# Reshaping a nanobody against a phage tail assembly protein

A lone phenylalanine sits among the aliphatic, polar and charged side chains of a largely helical site on the target, a phage tail assembly protein from Enterobacterales. The binder is a nanobody (VHH). Every structure and binding outcome here is a computer prediction, not a laboratory measurement.

Target sequence: MQFTETGTLAYGVQHNGVIHRDFEIRLQTVGDEIEVVAEVGSDIVDANFTVHLLARTLLRLGSIPAEEITPELLKDNLIYEDYTALLKAGRGAKKKLMDMKNGSETTDSTASSSASSDSLKPTSDA

Starting nanobody: QVQLVESGGGLVQPGGSLRLSCAASRSIVDVNIAGWYRQAPGKERESVASHFLYGLTAYADSVKGRFTISRDNAKNTVYLQMNSLKPEDTAVYYCTTGYLYEPDYSWGQGTQVTVSS

The predicted pose of the binder on its target:
């Protein structure tokens, strides 16, 4: 999965006395979502769910070692403006995937919505 | 904007069953997240169940094995089947839907469930 967005946080995240602003975030997978549900349970509207997902999908946050980009680090240090910037970046990674599947050079192409079939139509295990 | 309307609440005796419905004002075929929350008088709103687009579900420990969330995209409806109801389940139940990384979740107005003899 190589669909990523990069950006720079307005305030940054402090880690060991250094403020880190540059980031790269990848598109989440079904596996990421399964693991986050296992970690935090059913409270899907709580920002904690989204922060756990962000911690799994941030490929880079400054020079912070990848294993130290944790939900706790983000919860303790991420200012709301920067949180929303990461949300926007996550949406941007998905947009890049949709644009590639569509193959269109125009932004008003509607063919990208047909790719929703990759949502793995729920099985009848309900 | 999706508008959500819950129904199916009511008064039921302990051990009984109810099925809540949450009708959406438009297609939910691509909605990533659907969920049920509840709020008892004097308590914080709490998560009850969630359903992801591809069928992954999660439940609060207090309702596991008794409640089942489901989604019928053809009817634009999210359901909560509640079995073996207890007085502790008495609350207003709210439906919510949303998309990953979108901060604005849609919420219904709620439906009252009362479990008492």
């Amino acid at each position: 999965m190589q669909f990523t967005e990069t950006g720079t946080l307005a305030y940054g995240v402090q880690h060991n006395g250094v403020i880190h602003r540059d980031f790269e975030i990848r598109l989440q997978t079904v596996g990421d979502e399964i693991e986050v549900v296992a970690e935090v349970g059913s409270d899907i509207v709580d920002a904690n769910f989204t922060v756990h997902l962000l911690a799994r999908t941030l490929l880079r946050l400054g020079s912070i070692p990848a294993e130290e980009i944790t939900p706790e680090l983000l919860k303790d240090n991420l200012i709301y403006e920067d949180y929303t910037a990461l949300l926007k970046a996550g949406r941007g990674a998905k947009k890049k995937l949709m644009d590639m599947k569509n193959g269109s050079e125009t932004t008003d192409s509607t063919a990208s919505s047909s790719a929703s079939s990759d949502s793995l139509k729920p099985t009848s295990d309900a | 904007q999706v508008q959500l309307v819950e129904s199916g609440g009511g008064l039921v005796q302990p051990g009984g069953s109810l099925r809540l419905s949450c009708a959406a004002s438009r297609s939910i075929v691509d909605v990533n997240i659907a969920g049920w929350y509840r709020q008892a008088p004097g308590k914080e709103r709490e998560s009850v169940a969630s359903h992801f687009l591809y069928g992954l579900t999660a439940y609060a420990d207090s309702v596991k094995g008794r409640f089942t969330i489901s989604r019928d995209n053809a009817k634009n409806t999210v359901y909560l089947q509640m079995n073996s109801l207890k007085p502790e389940d008495t609350a207003v139940y709210y439906c919510t839907t949303g998309y990953l990384y979108e901060p604005d979740y849609s919420w219904g107005q709620g439906t009252q469930v009362t479990v008492s003899s």

Residues are numbered sequentially along each chain, not by an antibody scheme. Each variant is built from and compared with the reference, the best design so far, beginning with the starting nanobody.

## V29Y + Y101T + Y105M

In the binder's CDR3, Y101 touches target T50, L53, L54, L87 and G90, and its backbone hydrogen-bonds to R91. Binder Y105 rests on target V45 and bonds to the I44 backbone, while V29 in CDR1 has no steady partner. What follows from replacing all three?

Prediction: Computed binding goes down sharply, and the nanobody cannot be placed reliably. Losing two contacting rings is a plausible cause.

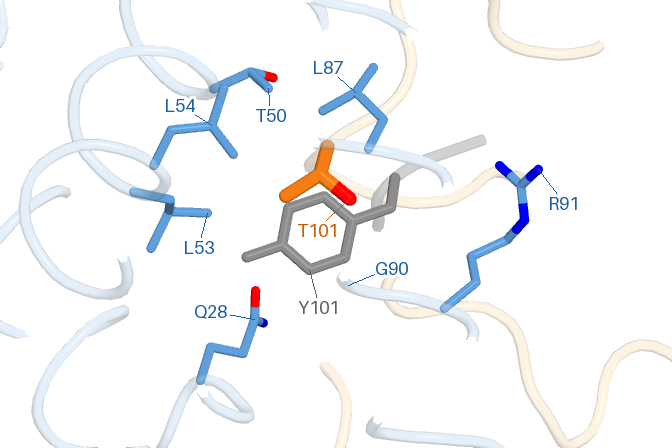
Y101T, with the old side chain in gray, the new in orange, and target residues including T50, L87 and R91 in blue. Here and below, any dashes link polar atoms that lie close in one sampled model; the description keeps to bonds found in a majority of the models.

## F52Y + Y101F + Y105K

Binder F52 in CDR2 lies against target V37, I44 and F49, the site's phenylalanine. What if it gains a hydroxyl, binder Y101 loses one, and lysine replaces the ring on target V45?

Prediction: This variant is predicted to bind far more weakly. No dependable pose emerges to show which replacement matters.

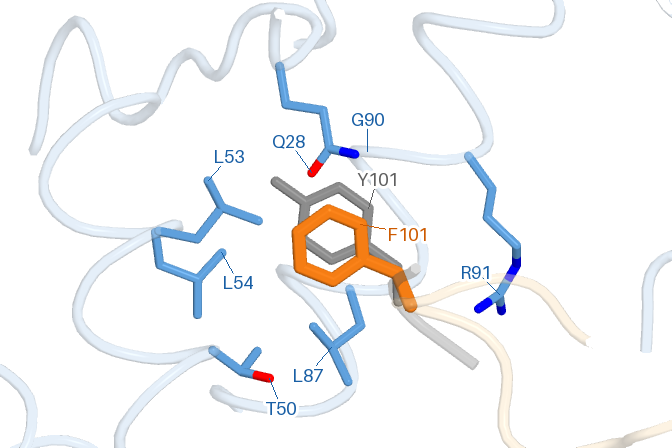
Y101F beside target T50, L53, L87 and R91.

## Y54I + Y105H

Binder Y54 in CDR2 touches target V30 and E33, while binder Y105 meets I44 and V45. How do smaller side chains fare?

Prediction: Predicted affinity falls steeply, and the pose is uncertain. Isoleucine and histidine may not reproduce the tyrosines' contacts.

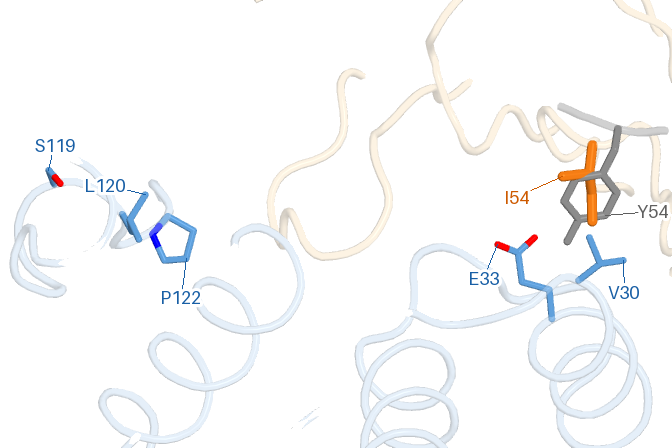
Y54I near target V30 and E33.

## L53Q + L56M

In CDR2, binder L53 has no lasting contact, whereas L56 leans on target E33 and I34. What do glutamine and methionine change?

Prediction: Computed binding is about level, and the reference stays. Binder Q53 also finds no partner, while M56 touches target I34 and V37, apparently trading one hydrophobic contact for a comparable one.

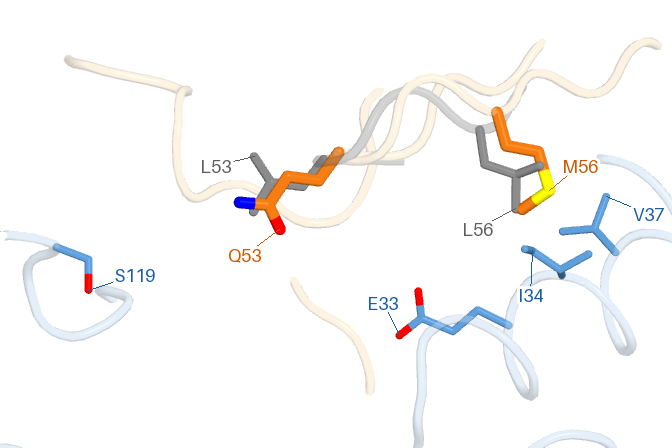
L56M and L53Q with target E33, I34 and V37.

## S50L + Y54N

Binder S50 in CDR2 sits against target S42 and I44, and binder Y54 against V30 and E33. What happens when the first grows and the second shrinks?

Prediction: The pair is computed to be strongly unfavorable, with no trustworthy pose. Leucine may crowd the target loop, or asparagine may cover too little of the helix.

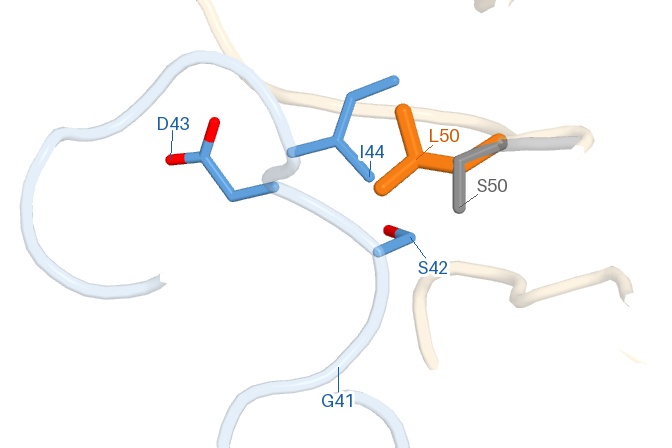
S50L, laid onto the reference pose, beside target G41, S42, D43 and I44.

## I33L + T57V + Y105A

Binder I33 in CDR1 contacts target I44, T57 in CDR2 grazes target V37, and binder Y105 covers V45. How do two conservative replacements and the removal of a ring play out?

Prediction: The variant comes out far behind in the prediction, without a settled pose. Alanine offers little in place of tyrosine, though the other replacements may contribute.

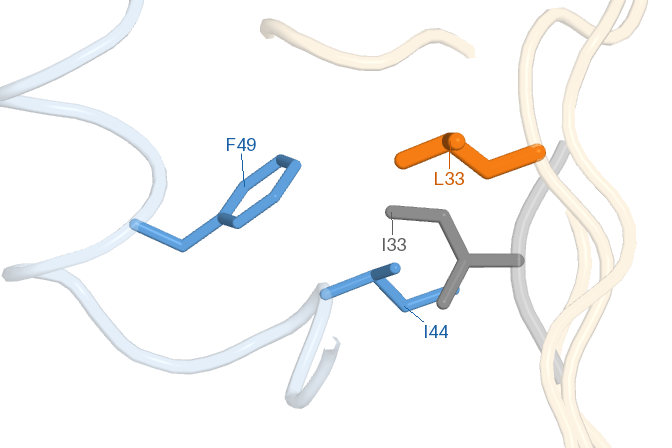
I33L next to target I44 and F49.

## Y59F + L100V

Binder Y59 in CDR2 only brushes target S42, and L100 in CDR3 rests on target Q28 and L53. Does trimming both matter?

Prediction: Predicted affinity hardly moves, so neither replacement is kept. Binder F59 still brushes S42, and V100 only skims target Q28, E33 and L53. A new contact between binder F52 and target E33 may offset the looser packing.

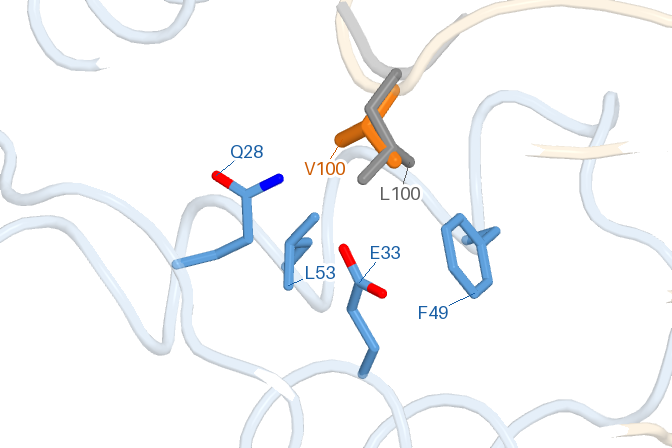
L100V among target Q28, E33, F49 and L53.

## A58S + Y105D

Binder A58 in CDR2 touches target S42, and binder Y105 engages I44 and V45. What do serine and aspartate do here?

Prediction: Computed binding drops a long way, and placement is unreliable. Aspartate gives up the ring's packing and might repel nearby target D46, but its effect is not isolated.

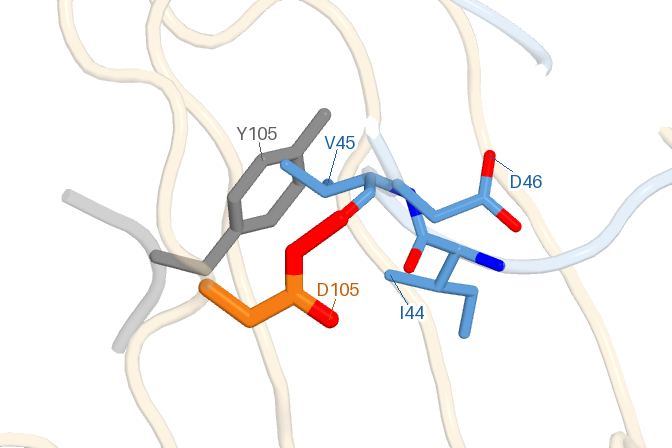
Y105D with target I44, V45 and D46.

## Y54L + Y101W

Binder Y54 lies on target V30 and E33, and binder Y101 spans the helices bearing target T50 and L87. What if the first loses its ring and the second gets a larger one?

Prediction: The variant is predicted to bind more weakly. With the pose in doubt, contacts cannot explain why.

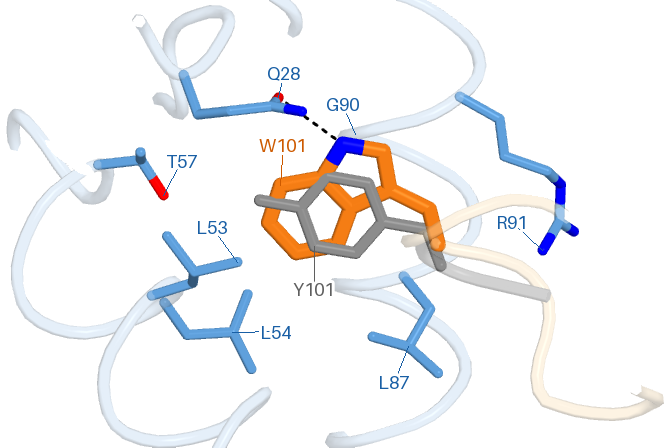
Y101W near target L53, L54, L87 and R91.

## L56Q + Y101H

Binder L56 touches target E33 and I34, while the partners of binder Y101 include three leucines. How do more polar side chains compare?

Prediction: Predicted affinity falls heavily, and no clear pose forms. Glutamine and histidine may be costly to bury against these partly hydrophobic surfaces.

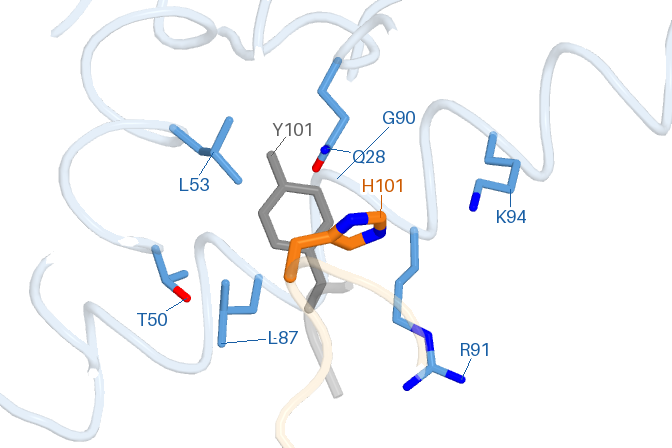
Y101H alongside target T50, L53, L87 and R91.

## G35L + L56F + T96L

Binder G35 in CDR1 and T96 in CDR3 lightly touch target I44 and V45, respectively, and binder L56 meets E33 and I34. What does added bulk do?

Prediction: The combination is computed to be unfavorable, so the starting nanobody remains the reference. Binder L35 presses on target I44, binder F56 contacts I34 and V37, and L96 still only grazes V45.

The pose shifts and adds some contacts, but binder framework residues Y37 and S47 lose hydrogen bonds to the target backbone at S42, I44 and V45. The extra packing probably does not repay that loss.

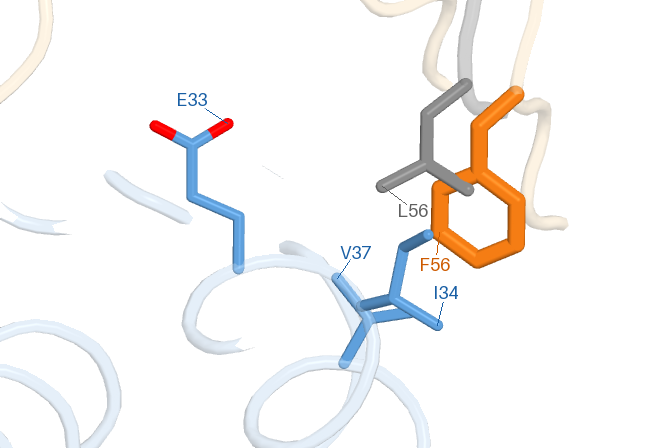
L56F against target E33, I34 and V37.

## F52Y + G98R + Y101F

Binder G98 in CDR3 has no steady contact. Binder F52 touches target V37, I44 and F49, and binder Y101 lies between T50 and R91. What if arginine accompanies the two aromatic replacements tried earlier?

Prediction: Predicted affinity rises, and this variant becomes the reference. In a shifted pose, binder R98 hydrogen-bonds to target T50 and Y83. Binder Y52 keeps the old packing and adds target E33 and a bond to the G41 backbone. Binder F101 now lies on target G90, R91 and K94, retaining its backbone bond to R91.

Elsewhere, the backbone of binder L53 bonds to target E33, while binder L100 and E102 lose contacts. The new hydrogen bonds may drive the gain. Arginine cannot take sole credit, since the earlier variant also differed by carrying Y105K.

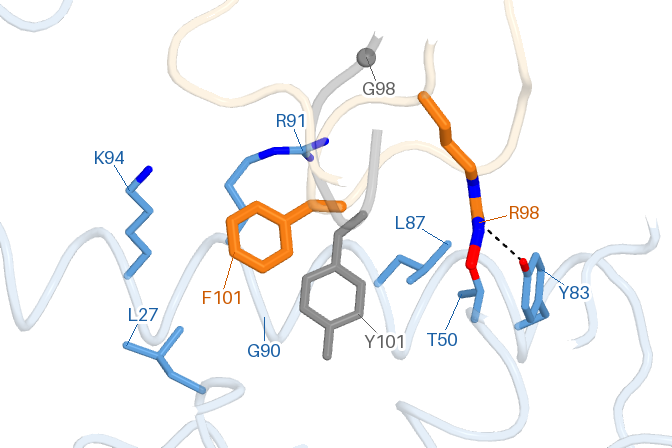
Y101F and G98R with target T50, Y83, G90, R91 and K94.

## N32T + L53N

Binder N32 in CDR1 skims target Q28, F49 and L53. The binder's own L53 bonds to target E33 through its backbone. How much do these side chains matter?

Prediction: The variant lands far behind the reference in the prediction and has no reliable pose. The sparse side-chain contacts do not explain this, though altered loop shapes might.

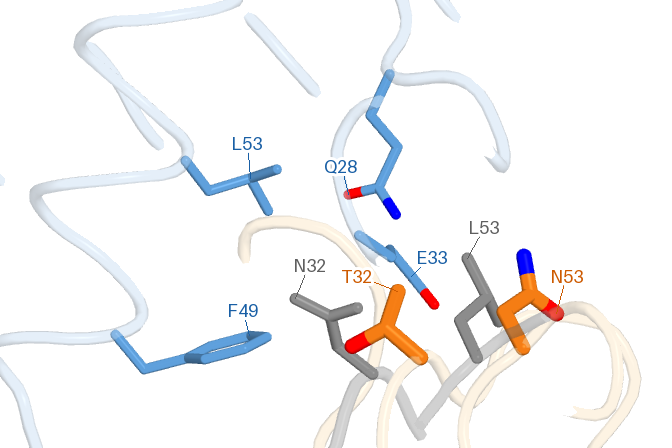
N32T and L53N near target Q28, E33, F49 and L53.

## L56T + R98L

Binder L56 now contacts target E33, I34 and V37, with a backbone bond to E33, while binder R98 bonds to T50 and Y83. What if the first turns polar and the second hydrophobic?

Prediction: This variant is predicted to bind much more tightly and becomes the reference. Binder T56 keeps the backbone bond and adds a side-chain hydrogen bond to target E33. Binder L98 only brushes T50, binder P103 gains target T84, and binder Y54 loses its packing against Q28.

Pairing a hydroxyl with the glutamate may outweigh the lost arginine bonds, although neither replacement is tested alone.

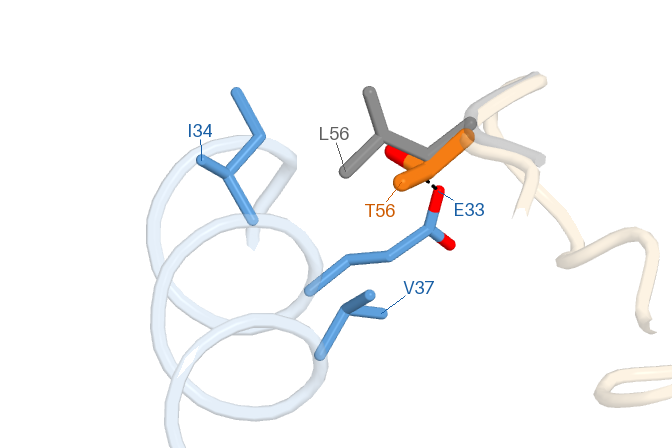
L56T beside target E33, I34 and V37.

## L98R + Y105K

Binder L98 makes only glancing contact with target T50, and binder Y105 rests on V45. What do two positive charges in CDR3 bring?

Prediction: Computed binding goes up, and both replacements are kept. Binder R98 bonds to target T50 and lies against L87, while binder K105 forms a salt bridge with target D46. As the pose shifts, binder I33 and Y37 also engage D46, giving up contacts with I44 and V45. Binder D30 loses a salt bridge to target K94.

Charge pairing at D46 is a likely contributor. Y105K also appeared in a variant predicted to be far weaker, so any benefit probably depends on the surrounding residues and pose.

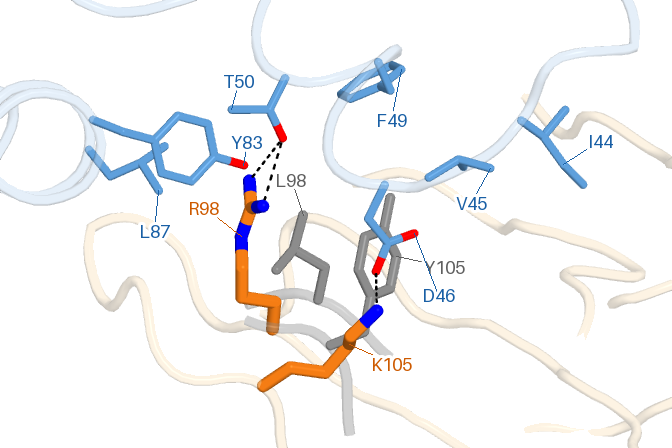
L98R and Y105K with target V45, D46, T50 and L87.

## The resulting design

The best design carries F52Y + L56T + G98R + Y101F + Y105K. It is predicted to bind far more tightly than the start, with a confidently modelled interface.

Final nanobody: QVQLVESGGGLVQPGGSLRLSCAASRSIVDVNIAGWYRQAPGKERESVASHYLYGTTAYADSVKGRFTISRDNAKNTVYLQMNSLKPEDTAVYYCTTRYLFEPDKSWGQGTQVTVSS

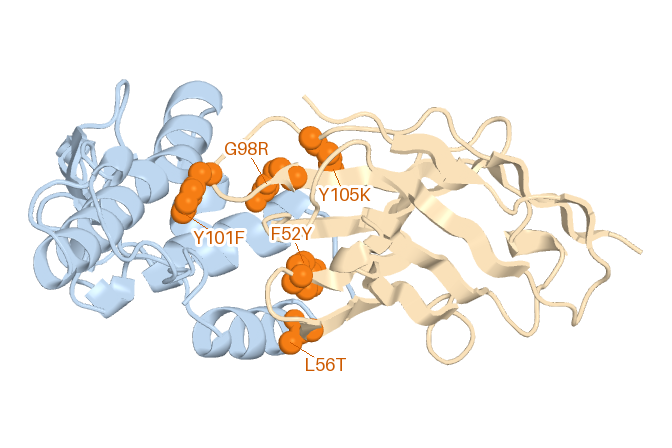
The whole final complex, with the target pale blue, the binder pale orange, and side chains that differ from the start as orange spheres.

## What this target wants from a binder

The predictions favor a CDR2 that surrounds target E33 with hydrogen bonds, from the backbone of binder residues 53 to 56 and a small hydroxyl side chain at 56. Aromatic rings flank these bonds, with binder Y52 on target V37 and F49 and binder Y54 on T29 and V30.

In CDR3, they favor a phenyl ring at 101 against target G90, R91 and K94, with binder P103 on T84, L87 and K88. Arginine at 98 reaches target T50, though leucine is also accommodated. Lysine at 105 pairs with target D46, supported by binder I33 and Y37.

Because the replacements come in groups, these preferences describe combinations. The predictions disfavor those that remove the ring at binder 54 or 101, replace Y105 with a neutral or acidic residue, add bulk at 35 or 50 beside target I44, or change binder N32 and L53 together to threonine and asparagine.